Target, an EVE domain-containing protein from Thermoactinomycetaceae: MNQAWIFQYNPRYGFDLMEYLKQYDPNDAETPTWSVNQHRKKIKKGDEVFFWKTQPDSGIYVIGRTLSDPFASHEPTRFGAIKCYVQFDYVLNKPILRKHLLTDPDFTHLSVLRNPKGTNFPVSPKEREILWEFFKHVGISSVF

Starting design, a 64-residue minibinder: MIDKMRSLLDENTPESRREAAEMAIAALEAGIDDDEKFAEIGKLGMAAVKNDPEMKEKLIAALF

This is the structural model for those sequences.
């Protein structure tokens, strides 16, 4: 059974996922990577990923998956040397915001809500189940 | 309204839980600008619908 993760980004620090996806050409795109700064031994190829934007309007905007185990990048950056390949599968028609998750006590232990410092946060099977109910309610659109 | 919702949840009858849920749904549908108020009303609504899957779906719809 594949694990679910939150991968966080801050568009103010050079990568705006929503702008990237507007310009994305699947016939010409390099496979994107994402930093793996936490849980390097637990994140595996084929894991489910919910991409979380920081403030303002912090929350989940994009659903995807890992395409590789974590690996040492040939070109380390200031964000670290360990990365994995990722695929962006769906854009939520409306984001699932931090404020929405705060209303449900089943998310009490979701680490991105309690301590949002970091890049990679685990999502429990129960949390994943509830998130997919929310995703179905707001709707999703294929990236491609 | 939050004090009323808490009182209804303390009463804890099927009717009082339904009334609290309906108050939460109406408030969410009207719009709440303050994130802390949004979260508190949502939490009270979720408590009200804890054992009512049909009303829980209505509450979730009102959140978004």
């Amino acid at each position: 059974m594949n694990q679910a993760w939150i991968f966080q980004y801050n568009p103010r620090y050079g990568f705006d996922l929503m702008e990237y996806l507007k310009q994305y050409d699947p016939n010409d795109a390099e496979t994107p990577t994402w930093s793996v700064n936490q849980h390097r031994k637990k994140i595996k190829k084929g894991d489910e990923v919910f991409f979380w934007k920081t403030q303002p309007d912090s929350g989940i905007y994009v659903i995807g998956r890992t395409l590789s185990d974590p690996f040492a990048s040939h070109e380390p950056t200031r964000f670290g040397a360990i990365k994995c390949y990722v695929q962006f599968d769906y854009v939520l028609n409306k984001p699932i915001l931090r404020k929405h998750l705060l209303t449900d006590p089943d998310f009490t232990h979701l680490s991105v809500l309690r301590n949002p410092k970091g890049t990679n946060f685990p999502v429990s099977p129960k949390e994943r189940e509830i998130l997919w109910e929310f995703f179905k309610h707001v709707g999703i659109s294929s990236v491609f | 309204m939050i004090d009323k919702m808490r009182s209804l949840l303390d009463e804890n009858t099927p009717e009082s839980r339904r009334e609290a849920a309906e108050m939460a749904i109406a408030a969410l549908e009207a719009g709440i600008d303050d994130d802390e108020k949004f979260a508190e009303i949502g939490k009270l609504g979720m408590a009200a619908v804890k054992n009512d899957p049909e009303m829980k779906e209505k509450l979730i719809a009102a959140l978004f």

The site on the target comprised the helical residues K99, H100, L102, T103, E133, F134, H137 and V138, plus the loop residues K94, I96 and D104. All structures here were predicted, and every change in binding was computed from those structures rather than measured. Each variant was made from the best design at that point, the parent sequence. The first parent was the starting design, which the model could not place reliably on the target.

In this model, F38A appeared to leave the binder worse at binding the target. The substitution cut an aromatic side chain in helix 3 down to a methyl group. Neither version had a dependable binding mode, so contacts could not explain the drop.

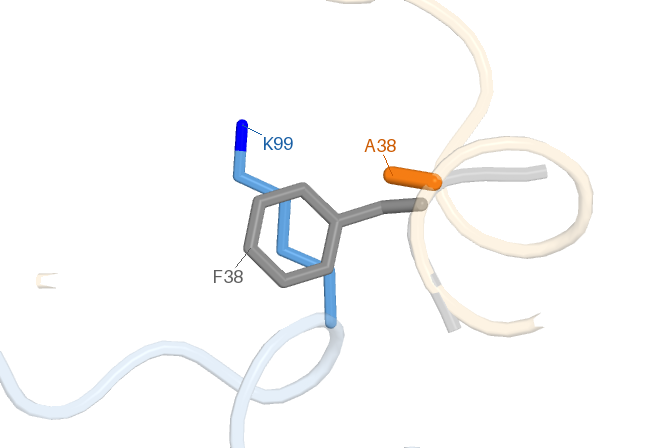
F38A near target K99, with the old binder laid onto the new pose, the old side chain in gray, the new one in orange and the target residue in blue. Only one of the repeated predictions is pictured each time, with dashes for its possible hydrogen bonds; the text follows the consensus of the predictions, so the two can differ.

Given F38Y, the model expected diminished binding. Tyrosine kept the ring and added a hydroxyl, but the placement of the binder remained too uncertain to interpret. The starting design stayed as the parent sequence.

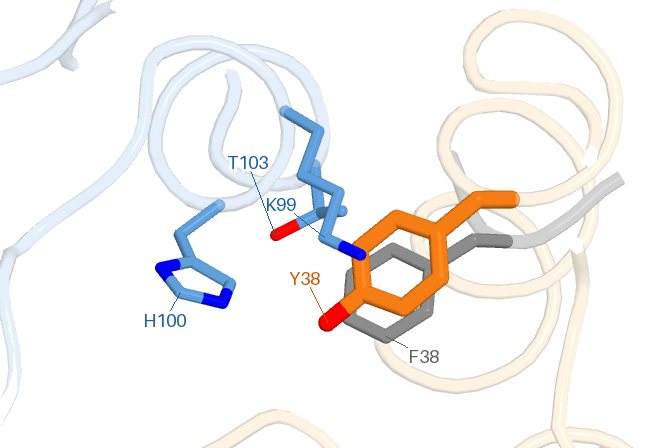
F38Y with target residues K99, H100 and T103.

A39I seemed to help predicted binding a great deal. With alanine the binder had no settled position, whereas the new isoleucine in helix 3 rested against target K99 and L102. A larger, branched hydrocarbon probably supplied a hydrophobic foothold on the leucine and the aliphatic stretch of the lysine. This variant became the parent sequence.

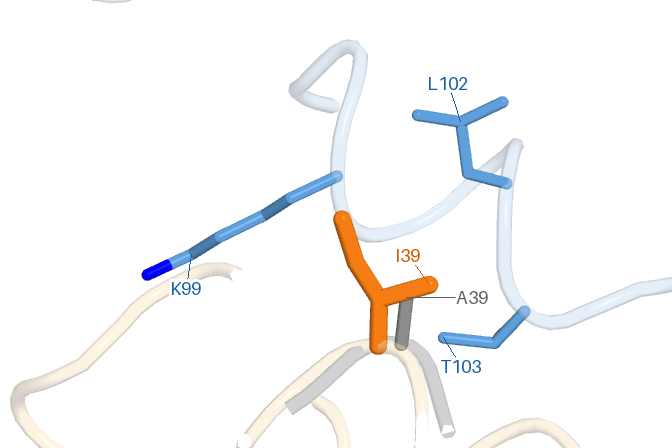
A39I with target residues K99, L102 and T103.

Where F64Y was made, the modelled affinity fell sharply. F64, the binder's C-terminal residue, lay among target I96, H100, F134 and V138 and made a backbone hydrogen bond to target K94. Tyrosine kept all of this, but target H137 lost its hydrogen bond with binder E57 and its packing with binder I60. Fitting a hydroxyl into this largely nonpolar pocket may have shifted the neighbouring helix 4.

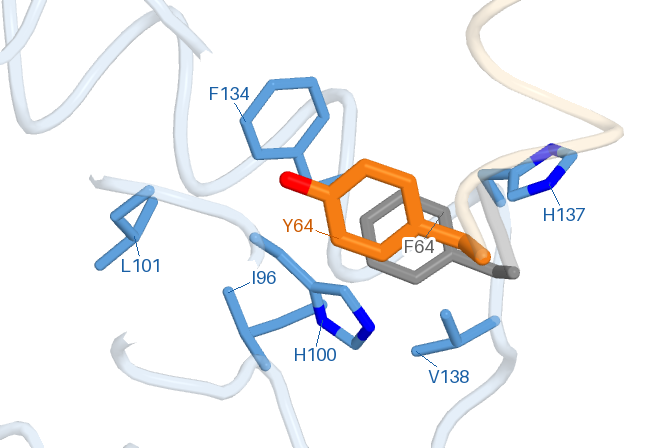
F64Y among target residues I96, H100, L101, F134, H137 and V138.

Set against the parent sequence, the F64Q variant was judged worse in predicted binding. Glutamine still touched target H100 and V138 but gave up I96, F134 and the backbone bond to K94. Elsewhere, binder F38 came away from target H100 and T103, and binder E57 lost its bond to H137, although binder L63 picked up H100. A polar amide was probably a poor substitute for the ring in these hydrophobic surroundings.

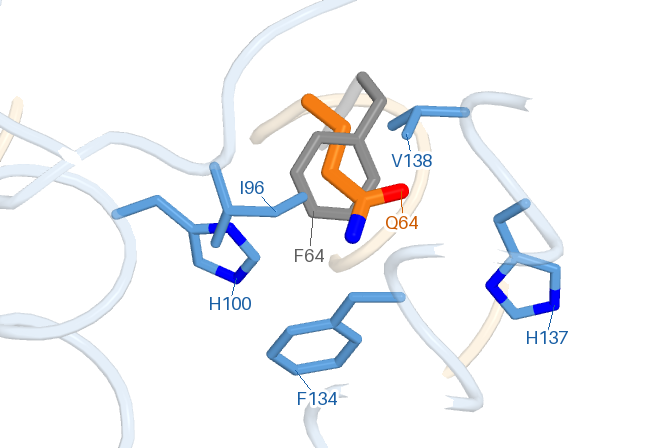
F64Q with target residues I96, H100, F134, H137 and V138.

The F64M variant was predicted to be less able to bind the target. Methionine kept every partner of the phenylalanine and also reached target H137, so the contacts alone did not explain the loss. One possibility is that a flexible chain filled the pocket less snugly than a flat, rigid ring.

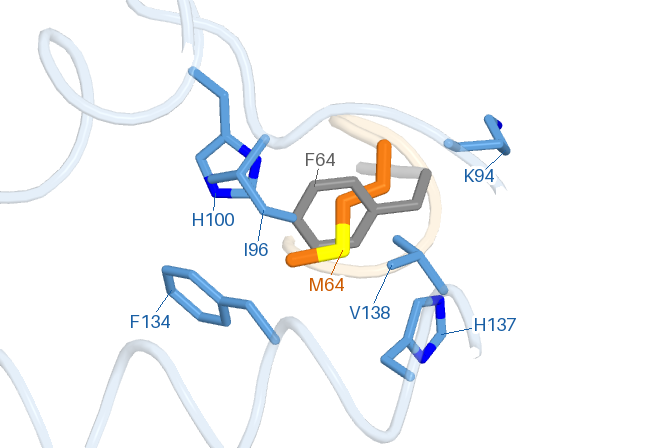
F64M with target residues K94, I96, H100, F134, H137 and V138.

In the model, I60T appeared to leave the binder about as good at binding as before. Both isoleucine and threonine sat against target F134 and H137 from helix 4. Their shared beta-branched shape may have been enough to maintain that packing despite the added polarity. With no clear gain, the parent sequence kept I60.

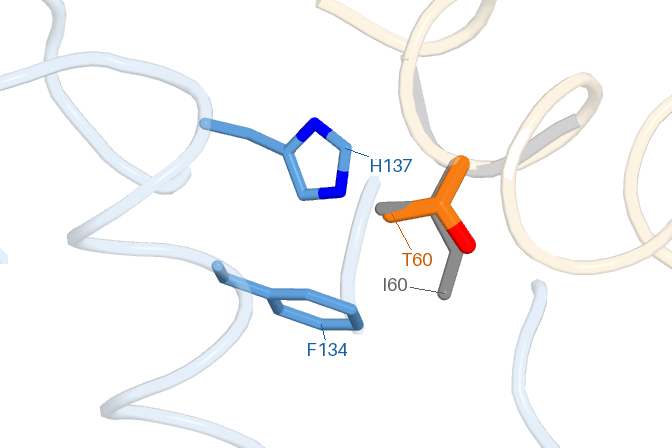
I60T beside target F134 and H137.

Given F38Y again, now on the A39I background, the model expected greatly diminished binding. Tyrosine retained the phenylalanine's packing against target K99, H100 and T103 and even added a hydrogen bond to H100. No lost contact accounted for the result. Burying a hydroxyl means stripping water from it, and that cost may have outweighed the new bond.

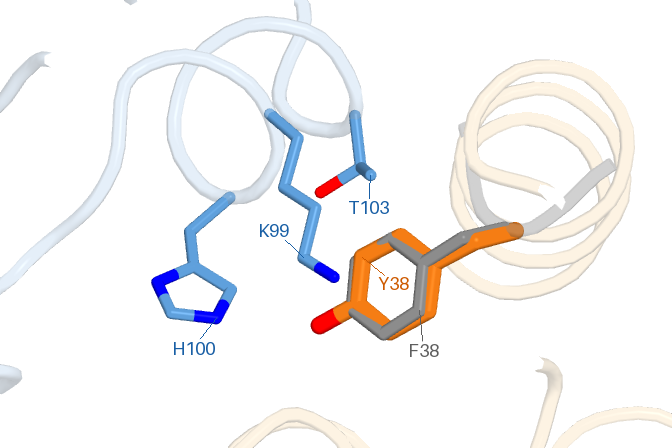
F38Y beside target K99, H100 and T103.

I60H seemed to hurt predicted binding badly. Isoleucine had touched both F134 and H137 on the target, while histidine held only F134, and the hydrogen bond from binder E57 to H137 also disappeared. Since polar threonine had been tolerated, the shape and bulk of the imidazole ring were likelier causes than polarity alone.

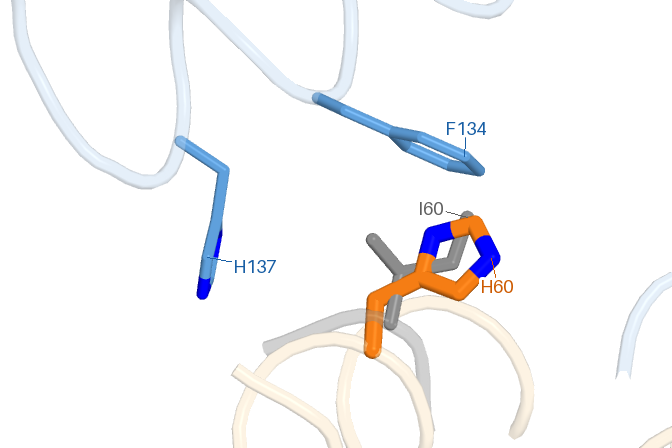
I60H beside target F134 and H137.

Where I60L was made, the computed affinity climbed. Leucine kept target F134 and H137 and extended the packing to E133. Moving the branch one carbon further from the backbone probably improved the fit, and leucine also tends to suit helices better than isoleucine. The gain came even though binder E57 now lay near the similarly negative target E133. The parent sequence became A39I/I60L.

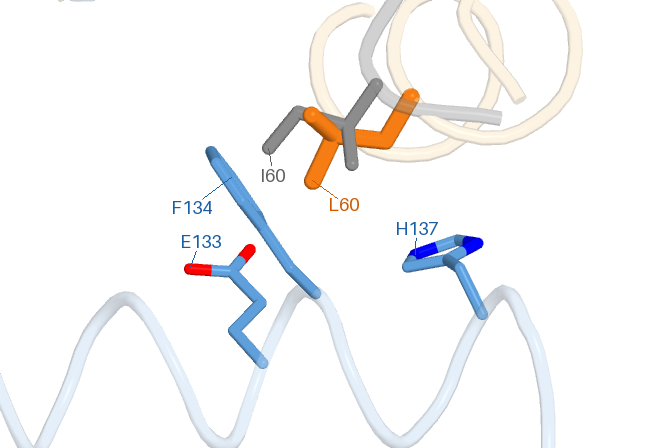
I60L with target residues E133, F134 and H137.

F64Y was then compared with this new parent sequence, and its predicted binding was judged far worse. The ring still lay against target I96, H100, F134, H137 and V138, but the backbone bond to K94 was gone, and binder E57 and L60 both lost their hold on target H137. A new contact between binder M46 and target P105 did not compensate, nor did the separation of E57 from target E133. On both backgrounds, the hydroxyl apparently unsettled helix 4.

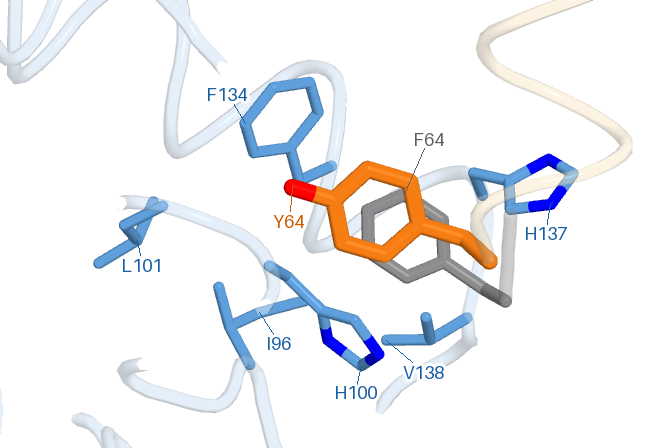
F64Y surrounded by target I96, H100, L101, F134, H137 and V138.

The E57R variant was expected to leave the binder less able to bind. Reversing the charge removed the like-charge pairing with target E133, but arginine formed no salt bridge there and only grazed target H137, to which glutamate had been hydrogen bonded. That bond was probably worth more than relief from the repulsion.

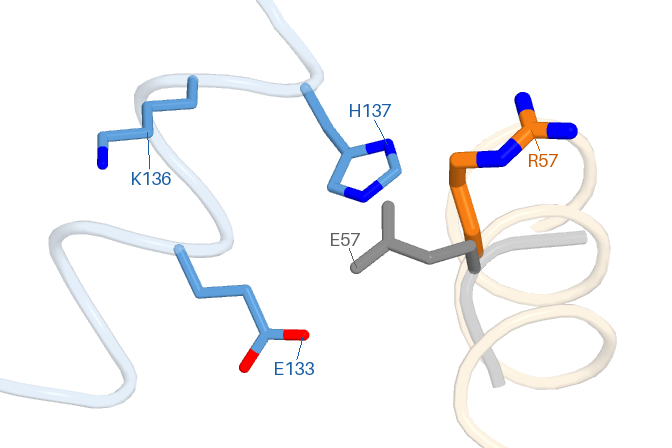
E57R with target residues E133, K136 and H137.

In this model, F38M appeared to make the binder worse at binding. Phenylalanine had spanned target K99, H100 and T103, and methionine reached only K99. New contacts from binder D35 to target K99 and from binder L63 to target H100 did not make up the difference. Together with the alanine and tyrosine results, this suggested a preference for a broad aromatic face without a polar tip.

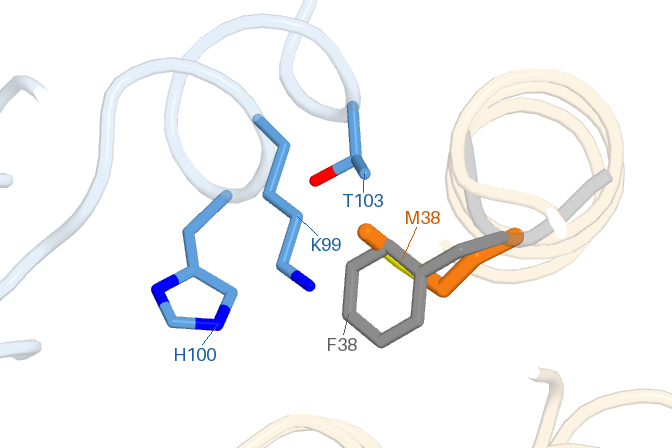
F38M with target residues K99, H100 and T103.

Given I39V, the model expected essentially unaltered binding. Valine, one carbon smaller, leaned on target K99 and L102 just as isoleucine had. A branched hydrophobic group larger than alanine seemed sufficient here, and the parent sequence kept I39.

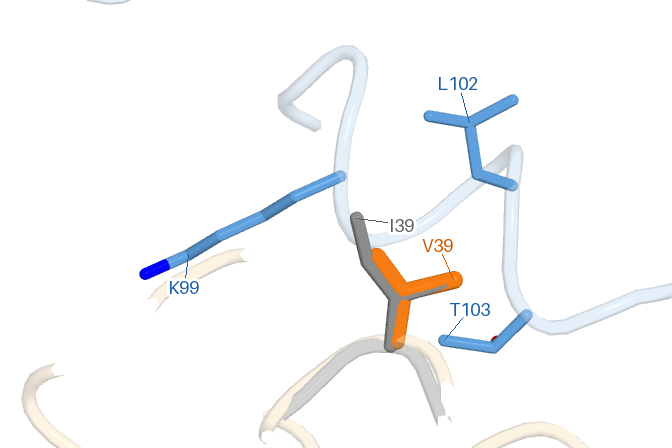
I39V with target residues K99, L102 and T103.

K43E seemed to hurt modelled binding. Both side chains reached from helix 3 to target T103, so the contacts offered no direct explanation. A negative charge may have been less welcome in a region that included target D104, though no such contact was seen.

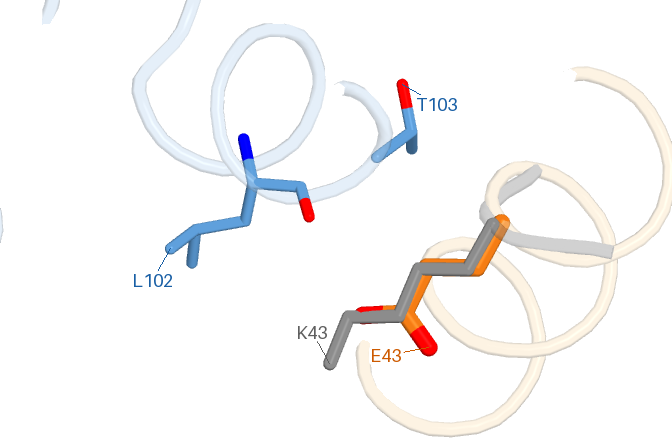
K43E near target L102 and T103.

Where D35F was made, the predicted affinity dropped. Aspartate in helix 3 had formed a salt bridge with target K99, while phenylalanine merely brushed target R98, K99 and L102. Binder A61 gained a backbone hydrogen bond to target H137 and binder L63 met H100, but binder F64 lost its backbone bond to K94. The likely problem was the exchange of a complementary charge for a ring with little to rest on.

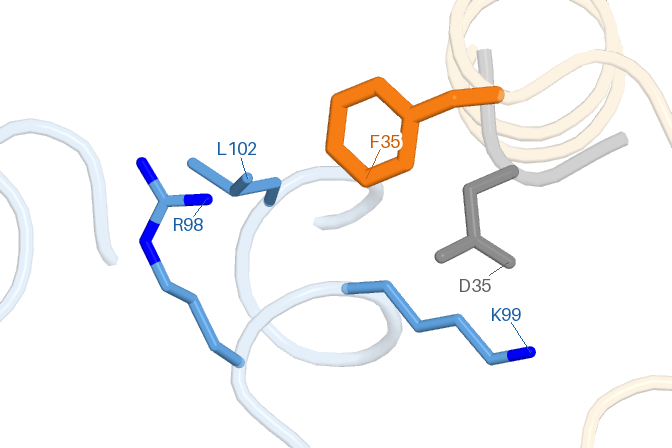
D35F with target residues R98, K99 and L102.

The best design overall was A39I/I60L, which had a confidently modelled interface and far better predicted binding than the starting design.

Final sequence: MIDKMRSLLDENTPESRREAAEMAIAALEAGIDDDEKFIEIGKLGMAAVKNDPEMKEKLLAALF

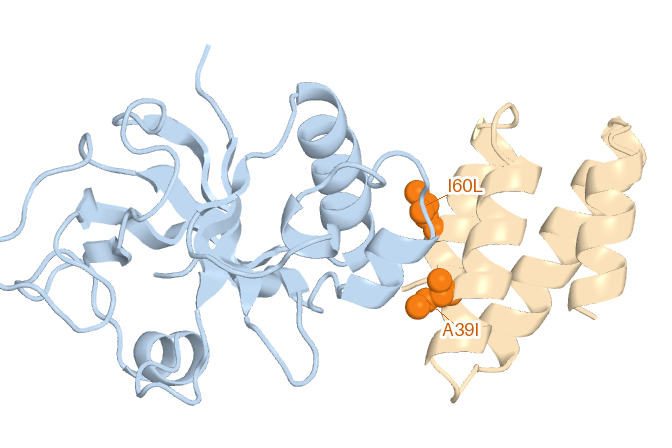
The whole final complex, with the target in pale blue, the binder in pale orange and the side chains changed by A39I/I60L as orange spheres.

For this target, the predictions favored well-fitted nonpolar side chains flanked by polar contacts. On binder helix 3, that meant isoleucine or valine at 39 against target K99 and L102, and phenylalanine at 38 across K99, H100 and T103. On helix 4, leucine at 60 did best against target E133, F134 and H137, ahead of isoleucine and threonine. At the binder's C terminus, phenylalanine at 64 was preferred in the target pocket of I96, H100, F134, H137 and V138, with a backbone bond to K94.

Around that core, the predictions favored keeping binder D35 for its salt bridge to target K99, E57 for its hydrogen bond to target H137, and K43 beside target T103. Binder K56 also formed a salt bridge with target E133, though no variant tested it. The substitutions to avoid most were tyrosine at 38 or 64 and histidine at 60. The model also disfavored replacing either phenylalanine with a smaller or more flexible side chain, reversing the charge at 43 or 57, and trading the aspartate at 35 for phenylalanine.